# Mutating a nanobody against Immunity protein 50

Target, Immunity protein 50: MTHLNLRNVIPRCFDRREFEQMDRPAIRHGDHVELACEAVDWVDRDIFPAVVRVVFTDAQGSAWSLVDKAPIFSTDLDSTSALPRPAAVRCVVEEFRAASDAASTPLVLVSTEPDKVAAEDGTSLFLVSLDLLRPSAAR

Starting nanobody, numbered sequentially along the chain: EVQLVESGGGLVQPGRSLTLSCAASGFTFDILFMGWYRQAPGKQRELVAAITDAATYYADSVKGRFTISRDNAKNSIYLQMNSLRPEDTALYYCAAEPFSSDDLYWGQGTQVTVSS

Predicted structure:
Amino acid sequence: MTHLNLRNVIPRCFDRREFEQMDRPAIRHGDHVELACEAVDWVDRDIFPAVVRVVFTDAQGSAWSLVDKAPIFSTDLDSTSALPRPAAVRCVVEEFRAASDAASTPLVLVSTEPDKVAAEDGTSLFLVSLDLLRPSAAR
Amino acid sequence: EVQLVESGGGLVQPGRSLTLSCAASGFTFDILFMGWYRQAPGKQRELVAAITDAATYYADSVKGRFTISRDNAKNSIYLQMNSLRPEDTALYYCAAEPFSSDDLYWGQGTQVTVSS
Repeated sequence: MTHLNLRNVIPRCFDRREFEQMDRPAIRHGDHVELACEAVDWVDRDIFPAVVRVVFTDAQGSAWSLVDKAPIFSTDLDSTSALPRPAAVRCVVEEFRAASDAASTPLVLVSTEPDKVAAEDGTSLFLVSLDLLRPSAAR
Repeated sequence: EVQLVESGGGLVQPGRSLTLSCAASGFTFDILFMGWYRQAPGKQRELVAAITDAATYYADSVKGRFTISRDNAKNSIYLQMNSLRPEDTALYYCAAEPFSSDDLYWGQGTQVTVSS
């Protein structure tokens, strides 16, 4: 059983708050999505654009840290913004993994390579819950 | 095919104002920031002002006198330079950094000369 179609429009399904919803393979290889994350720490405010750390937890419970220039993660984050606050990173979908039963959330393998964003160890490929994804606006 | 074209430079007296313009064309990718650099003879090129969706930057030497702005409909940025001083004399370059590259794209430069 597959869920939510995130190809280029997410319906506002009321069953899920601000995320979500649905059944078919919604997401295909090559789809553009945003991965929800949280900006938590300013790494360098002395350059422009300033450098910020964002974090998220993957589907396996591992915490990840991405460090890059603030406009990568937000259109409204500047070096005076109070942290923590919501942010996002643009990704391309590599693989959709439908839930094994209807109670489980589907998983999505996403890549941050197109914007050249990586975790501090160089990782750019993450398996995440569909709940962390939303449609990507062109930036 | 990517182009940044500056205009608005010239010779002006101290205390006067100029507005520089930079028109961008041929970009098929998103721009992370745009800005103005300057290089005086015998000096290193320095960032003067820059702009993103959320923020502006000004070098300390120009704060309060220069204002950067952007017009997304015209794919352009501007530098309003007020209270010009002889030490503002330099070749002024427009620059842009895309999301997908570490390299800056540069214009050809426009000369600003502040002299009596």

All structures and mutation effects described here are computed predictions, and none comes from an experiment.

## Mutant 1

Is tighter or looser binding predicted after S101H?

Prediction: Neither, really. Ser101, in the binder's CDR3, only grazes the target's Lys116, while histidine reaches the target's Asp68 and forms a hydrogen bond. The new bond brings no clear benefit, perhaps because it replaces bonds to water. The starting design remains the parent sequence.

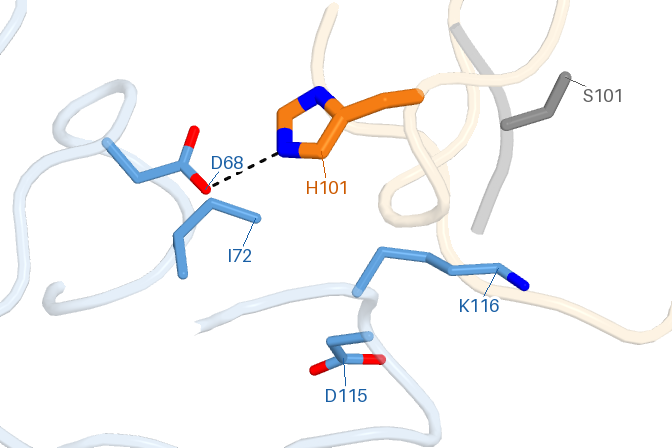
S101H with target Asp68, Ile72, Asp115 and Lys116, showing the old side chain in gray, the new one in orange and the target's residues in blue. Throughout, dashed lines are the polar contacts of just the one model drawn; the text follows the consensus of the predictions, so the two can differ.

## Mutant 2

Is the F99I mutant predicted to strengthen or weaken binding to the target?

Prediction: Neither; predicted binding stays about the same. In CDR3, Phe99 lies against the target's Pro71, Ile72, Asp115 and Arg139, and the smaller isoleucine keeps only Asp115. The binder also shifts, bringing its Ile31 and Asn75 against target Leu4 and its Arg70 against target Leu6. The mutation is not kept.

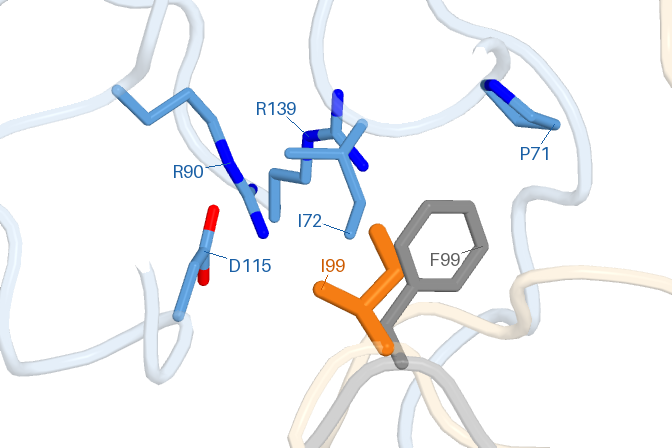
F99I with target Pro71, Ile72, Arg90, Asp115 and Arg139.

## Mutant 3

Does F99V weaken the modelled interaction between the binder and the target?

Prediction: No, the modelled interaction is essentially unaffected. Like isoleucine, valine keeps target Asp115 and gives up Pro71, Ile72 and Arg139. This time no contacts appear elsewhere to compensate, which suggests that the aromatic ring contributes little in the starting design. The parent sequence is unchanged.

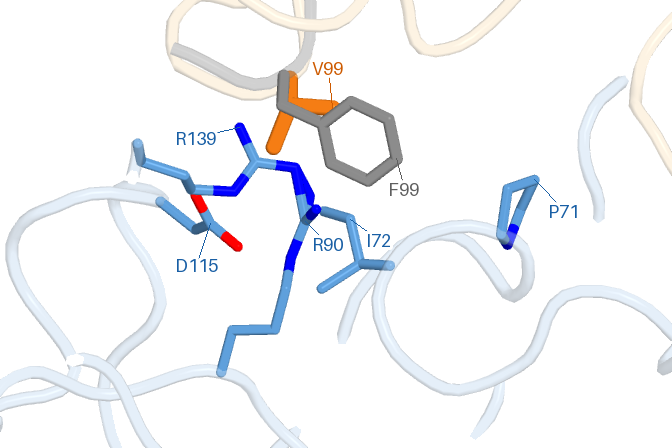
F99V with target Pro71, Ile72, Arg90, Asp115 and Arg139.

## Mutant 4

Does T56W with Y57L improve predicted binding, or is the pair a liability?

Prediction: It's a liability. Both CDR2 positions stay near the target's Phe48: tryptophan only brushes it, as threonine does, and leucine takes over the tyrosine's packing. Leucine may be a poorer partner for Phe48 than another aromatic ring, but the effects of the two mutations cannot be separated. Neither is kept.

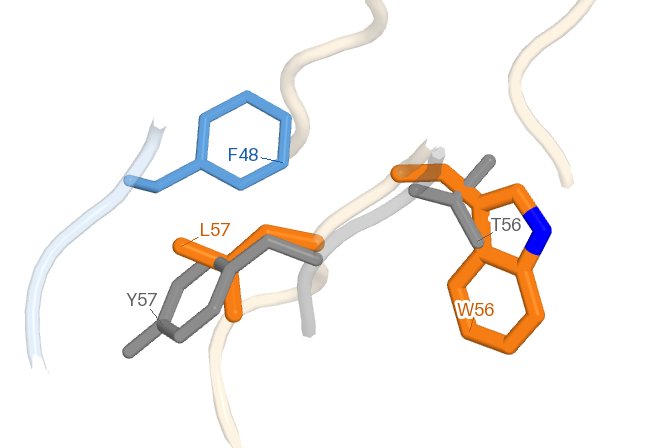
T56W and Y57L with target Phe48.

## Mutant 5

Would D30Y with L32W be expected to tighten or loosen the grip on the target?

Prediction: Loosen it greatly, and the mutant cannot be placed reliably on the target. In the parent sequence's CDR1, Asp30 forms a salt bridge with target Arg90 and a hydrogen bond to the backbone of target Arg139. The binder's Leu32 nestles among target Pro49, Lys69, Pro71 and Ile72. Lost charge, crowding by tryptophan or both could be responsible. The pair is dropped.

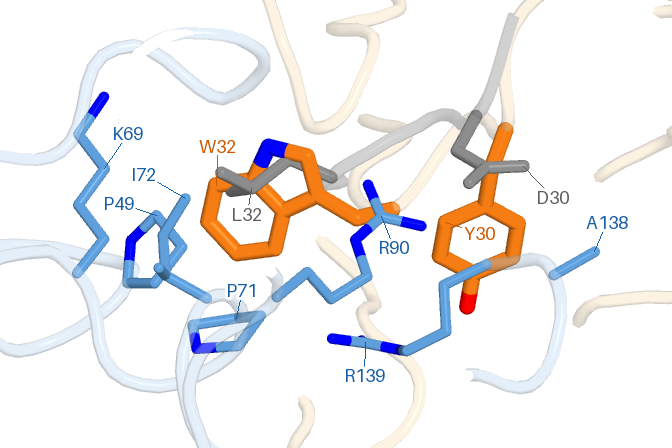
D30Y and L32W laid onto the parent sequence's pose, with target Pro49, Lys69, Pro71, Ile72, Arg90 and Arg139.

## Mutant 6

Is tighter or looser binding predicted after L32V?

Prediction: Tighter. The shorter CDR1 side chain still meets target Pro49, Lys69 and Pro71 but no longer reaches Ile72. Meanwhile, the binder's Glu97 gains packing against target Lys69, and its Phe99 loses contact with target Pro71. A compact hydrophobic residue may let the neighboring loops settle more comfortably. L32V joins the parent sequence.

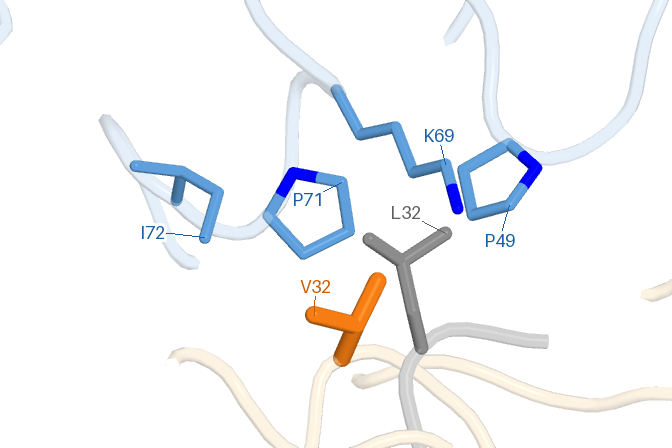
L32V with target Pro49, Lys69, Pro71 and Ile72.

## Mutant 7

Is the F99Y mutant predicted to strengthen or weaken binding to the target?

Prediction: It is expected to weaken it. Tyrosine keeps the ring's current contacts with target Ile72, Arg90 and Asp115 and adds a hydrogen bond to the backbone of target Pro71. The binder's Asp30 also gains a salt bridge with target Arg139. These gains do not explain the result, though stripping water from the hydroxyl may carry a cost. The binder keeps Phe99.

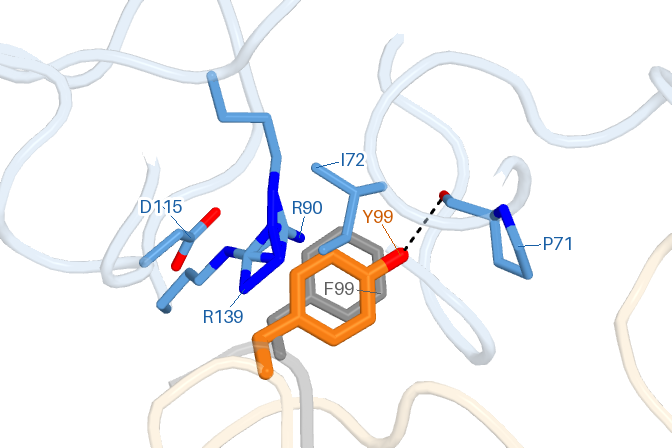
F99Y with target Pro71, Ile72, Arg90, Asp115 and Arg139.

## Mutant 8

Does I31N with A50F weaken the modelled interaction between the binder and the target?

Prediction: Yes, severely, and no dependable binding pose emerges. The binder's Ile31, in CDR1, has no lasting contact with the target, whereas Ala50, in CDR2, sits against target Phe48. A phenyl ring may not fit where that methyl group does, although an effect of I31N on loop shape cannot be excluded. Neither mutation is kept.

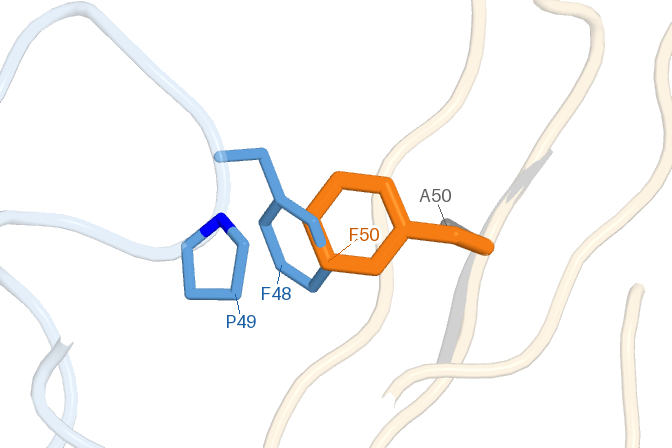
A50F laid onto the parent sequence's pose, with target Phe48 and Pro49.

## Mutant 9

Does F29S improve predicted binding, or is it a liability?

Prediction: Neither; it's neutral. Phe29, in CDR1, makes no consistent contact with the target, and serine only skims target Arg139. The ring apparently offers the interface little, so its removal costs little. The parent sequence stays as it is.

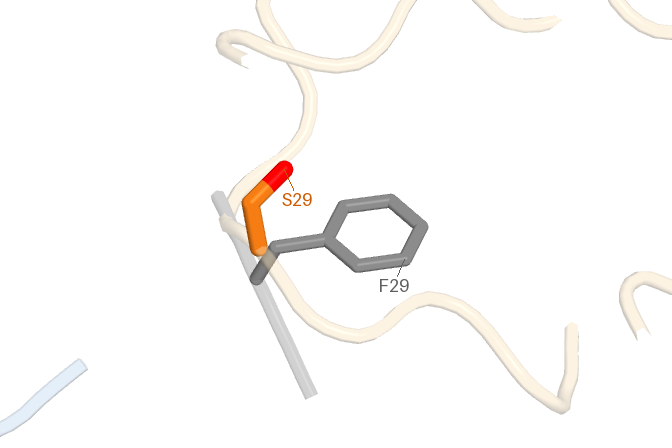
F29S, with no target residue close enough to be drawn.

## Mutant 10

Would D30Y with S100R be expected to tighten or loosen the grip on the target?

Prediction: Loosen it. Tyrosine at binder position 30 gives up the salt bridge to target Arg90 and leans on target Arg139. In CDR3, Arg100 stays at the fringe of target Pro114, Asp115 and Lys116, as serine does. The pose changes, with binder Asp102 gaining a salt bridge to target Lys116 and binder Val32 losing target Lys69. The missing bridge to Arg90 is a plausible cause, but neither mutation is isolated here. Both are dropped.

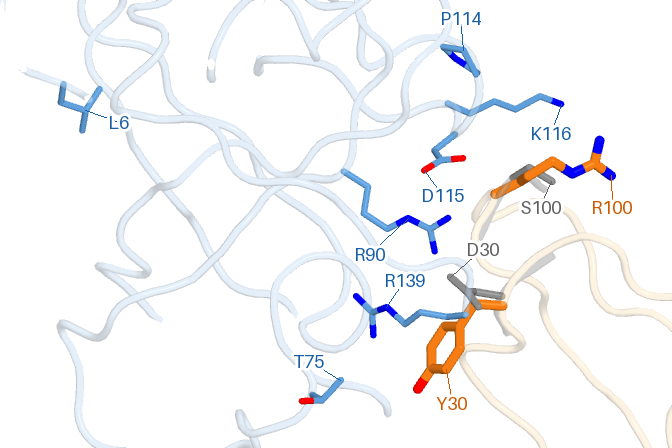
D30Y and S100R with target residues including Arg90, Pro114, Asp115, Lys116 and Arg139.

## Mutant 11

Is tighter or looser binding predicted after T52I with D53P?

Prediction: Looser. Both CDR2 positions keep their partners, Ile52 meeting target Phe48, Pro49 and Pro71, and Pro53 meeting target Thr75. The binder moves, however: its Phe33 reaches target Phe48, its Ala55 reaches target Asp78, and its Val32 leaves target Lys69. The contacts give no clear cause, though proline's restricted backbone or isoleucine's bulk could strain the fit. The pair is not kept.

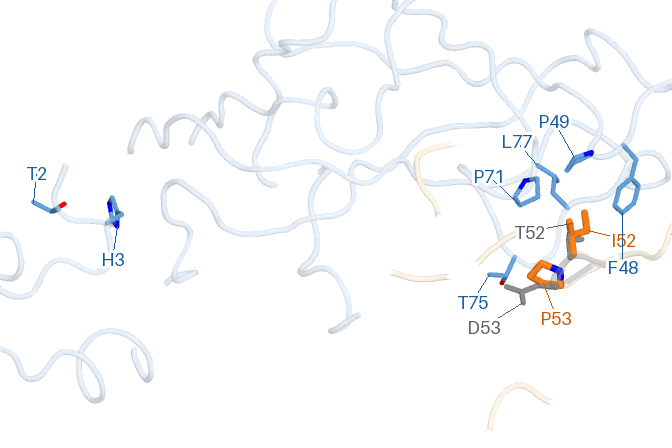
T52I and D53P with target residues including Phe48, Pro49, Pro71 and Thr75.

## Mutant 12

Is the mutant carrying A54G and Y57K predicted to strengthen or weaken binding to the target?

Prediction: It is expected to weaken it sharply. In CDR2, Ala54 rests against target Asp76 and Leu77, and glycine trades that packing for a hydrogen bond between its backbone and that of target Thr75. Lysine at binder position 57 still touches target Phe48, but offers a flexible, charged chain in place of a ring. A floppier loop and poorer cover for Phe48 could both contribute. Neither mutation is carried forward.

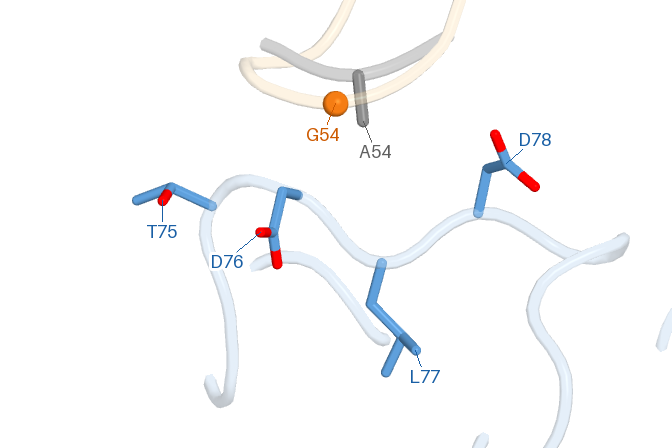
A54G with target Thr75, Asp76, Leu77 and Asp78.

## Mutant 13

Does F29S with S100G weaken the modelled interaction between the binder and the target?

Prediction: No, the modelled interaction tightens. Binder Ser29 has no stable target contact, and Gly100, like the serine it replaces, only grazes target Pro114, Asp115 and Lys116. Binder Glu97 even loses its packing against target Lys69, so the contacts do not account for the gain.

Because F29S alone is neutral in the same parent sequence, the benefit probably comes from S100G, by itself or in concert with F29S. Glycine may allow CDR3 a more favorable backbone shape. Both mutations join L32V in the parent sequence.

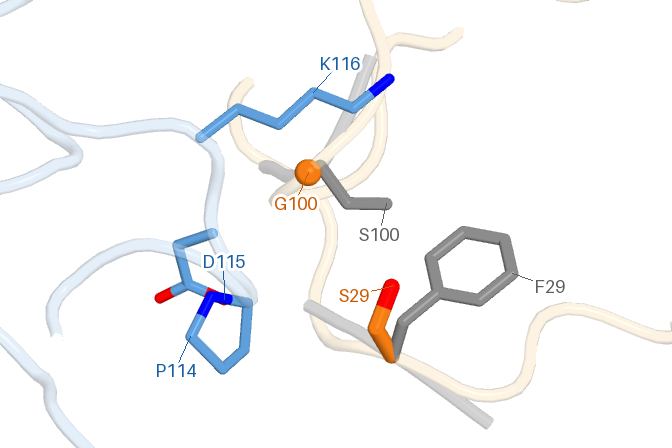
F29S and S100G with target Pro114, Asp115 and Lys116.

## Mutant 14

Does A50Y improve predicted binding, or is it a liability?

Prediction: It's a major liability, and it leaves the binder without a trustworthy pose. Tyrosine puts a large ring where the binder's small Ala50 meets target Phe48. This single mutation echoes Mutant 8, which carries A50F, and supports the inference that there is little room here. Alanine stays.

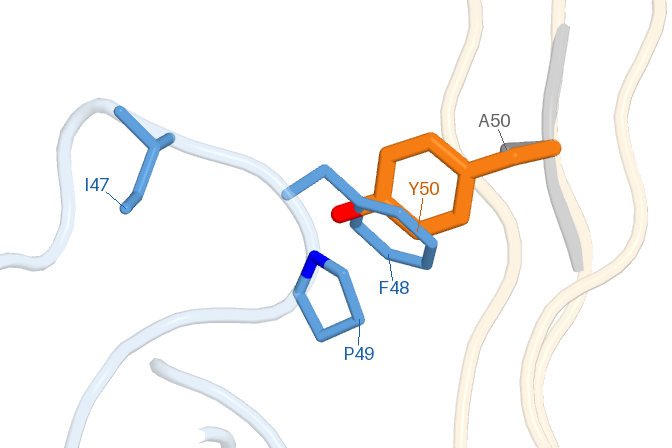
A50Y laid onto the parent sequence's pose, with target Ile47, Phe48 and Pro49.

## Mutant 15

Would D53V with Y57K be expected to tighten or loosen the grip on the target?

Prediction: Loosen it. The partners of these CDR2 positions are unchanged, with Val53 against target Thr75 and Lys57 against target Phe48. Mutants 4 and 12 also replace the binder's Tyr57 and also lose ground, which suggests that its ring matters. Each carries a second mutation, however, so the case remains indirect. The pair is dropped.

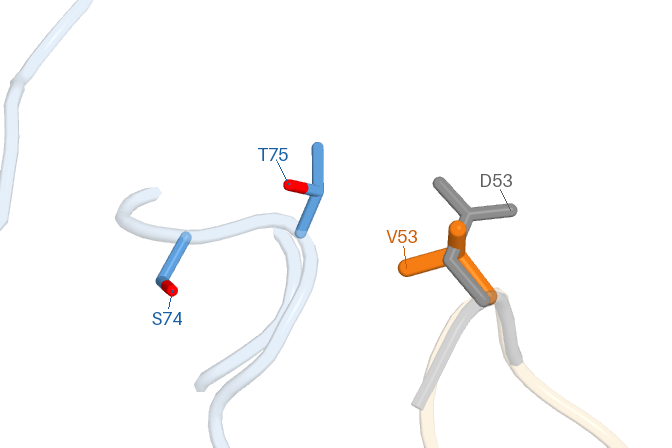
D53V with target Ser74 and Thr75.

## Mutant 16

Is tighter or looser binding predicted after F33W?

Prediction: Tighter. In CDR1, tryptophan lies against target Pro49 just as phenylalanine does, and the binder's neighboring Val32 gains contact with target Ile72. Proline rings stack well on aromatic faces, and the broader indole probably covers Pro49 more fully. F33W joins the parent sequence.

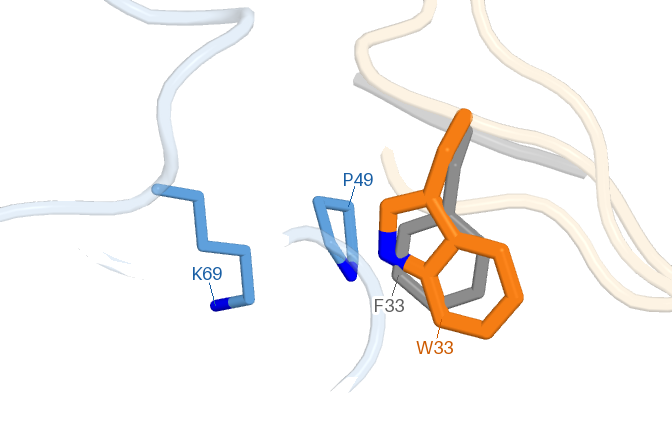
F33W with target Pro49 and Lys69.

## Mutant 17

Is the D30W mutant predicted to strengthen or weaken binding to the target?

Prediction: It is expected to weaken it. Tryptophan settles against target Pro71 and Arg139 but forfeits the aspartate's salt bridge to target Arg90 and its hydrogen bond to the Arg139 backbone. The new packing seems unable to repay those polar contacts, a reading that also fits both mutants carrying D30Y. The binder keeps Asp30.

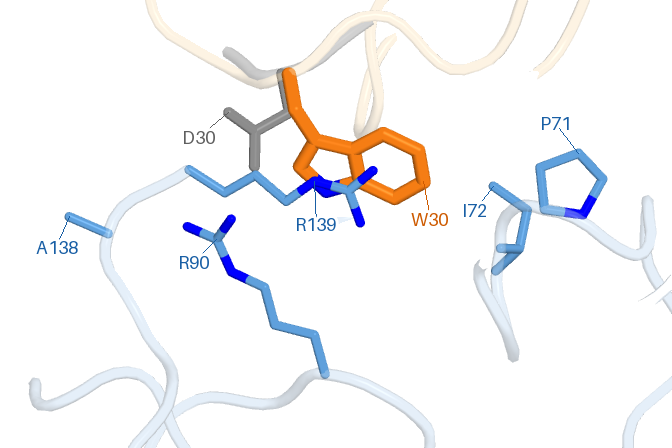
D30W with target Pro71, Ile72, Arg90, Ala138 and Arg139.

## Mutant 18

Does G100E weaken the modelled interaction between the binder and the target?

Prediction: Yes, by a wide margin. Glutamate, like glycine, makes only glancing contact with target Pro114, Asp115 and Lys116. The losses appear elsewhere: binder Asp102 loses its salt bridge to target Lys116, and binder Val32 parts from target Ile72. A long, charged side chain may force CDR3 out of a shape that glycine permits. The mutation is not kept.

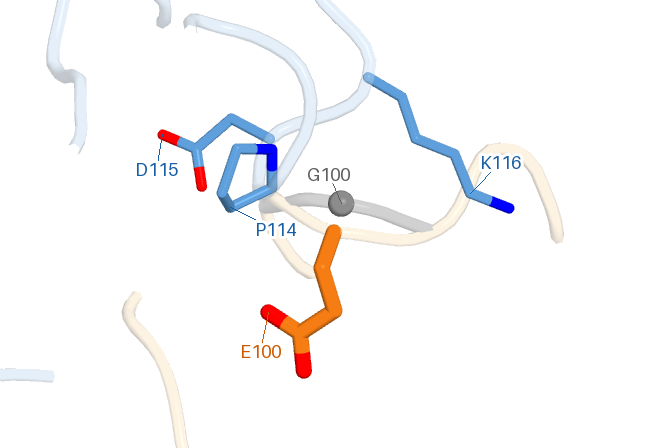
G100E with target Pro114, Asp115 and Lys116.

## The resulting design

The best design overall is Mutant 16, which carries F29S, L32V, F33W and S100G. It is predicted to bind far better than the starting nanobody, and its interface is modelled with confidence.

Final sequence: EVQLVESGGGLVQPGRSLTLSCAASGFTSDIVWMGWYRQAPGKQRELVAAITDAATYYADSVKGRFTISRDNAKNSIYLQMNSLRPEDTALYYCAAEPFGSDDLYWGQGTQVTVSS

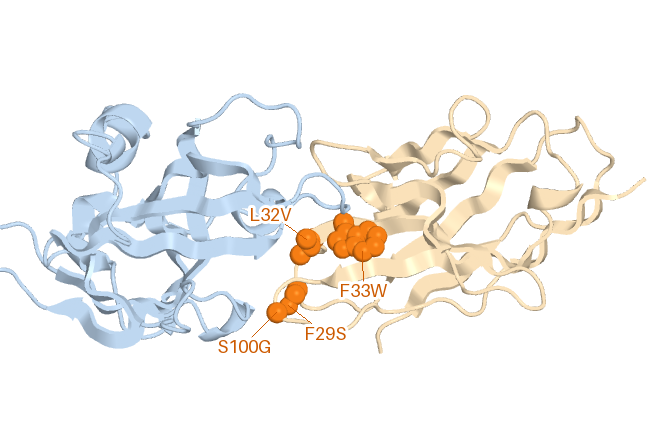
The whole final complex, with the target in pale blue, the binder in pale orange and the side chains that differ from the start as orange spheres.

## What this target wants from a binder

The predictions favor a close fit over the nonpolar patch formed by the target's Phe48, Pro49, Pro71 and Ile72. In the binder's CDR1, that means a compact Val32 against target Pro71 and Ile72, beside a broad Trp33 on target Pro49. In CDR2, Ala50, Thr52, Ala55 and Tyr57 surround target Phe48, while Asp53 and Ala54 meet the target loop from Thr75 to Leu77. Binder position 50 appears to need a small side chain, and position 57 probably prefers an aromatic one.

Around this patch, the favored design pairs acidic binder residues with basic target residues: Asp30 with Arg90, Glu97 with Lys69, and Asp102 with Lys116. Of these, only Asp30 is probed by mutation. In CDR3, the predictions favor glycine at position 100 and a nonpolar residue at position 99, where phenylalanine, isoleucine and valine perform alike in the starting design.

The changes to avoid in the binder, according to the predictions, are large rings at position 50, aromatic replacements for Asp30, tyrosine at position 99 and glutamate at position 100. Replacing Tyr57 with leucine or lysine also looks risky, though that evidence comes only from paired mutations.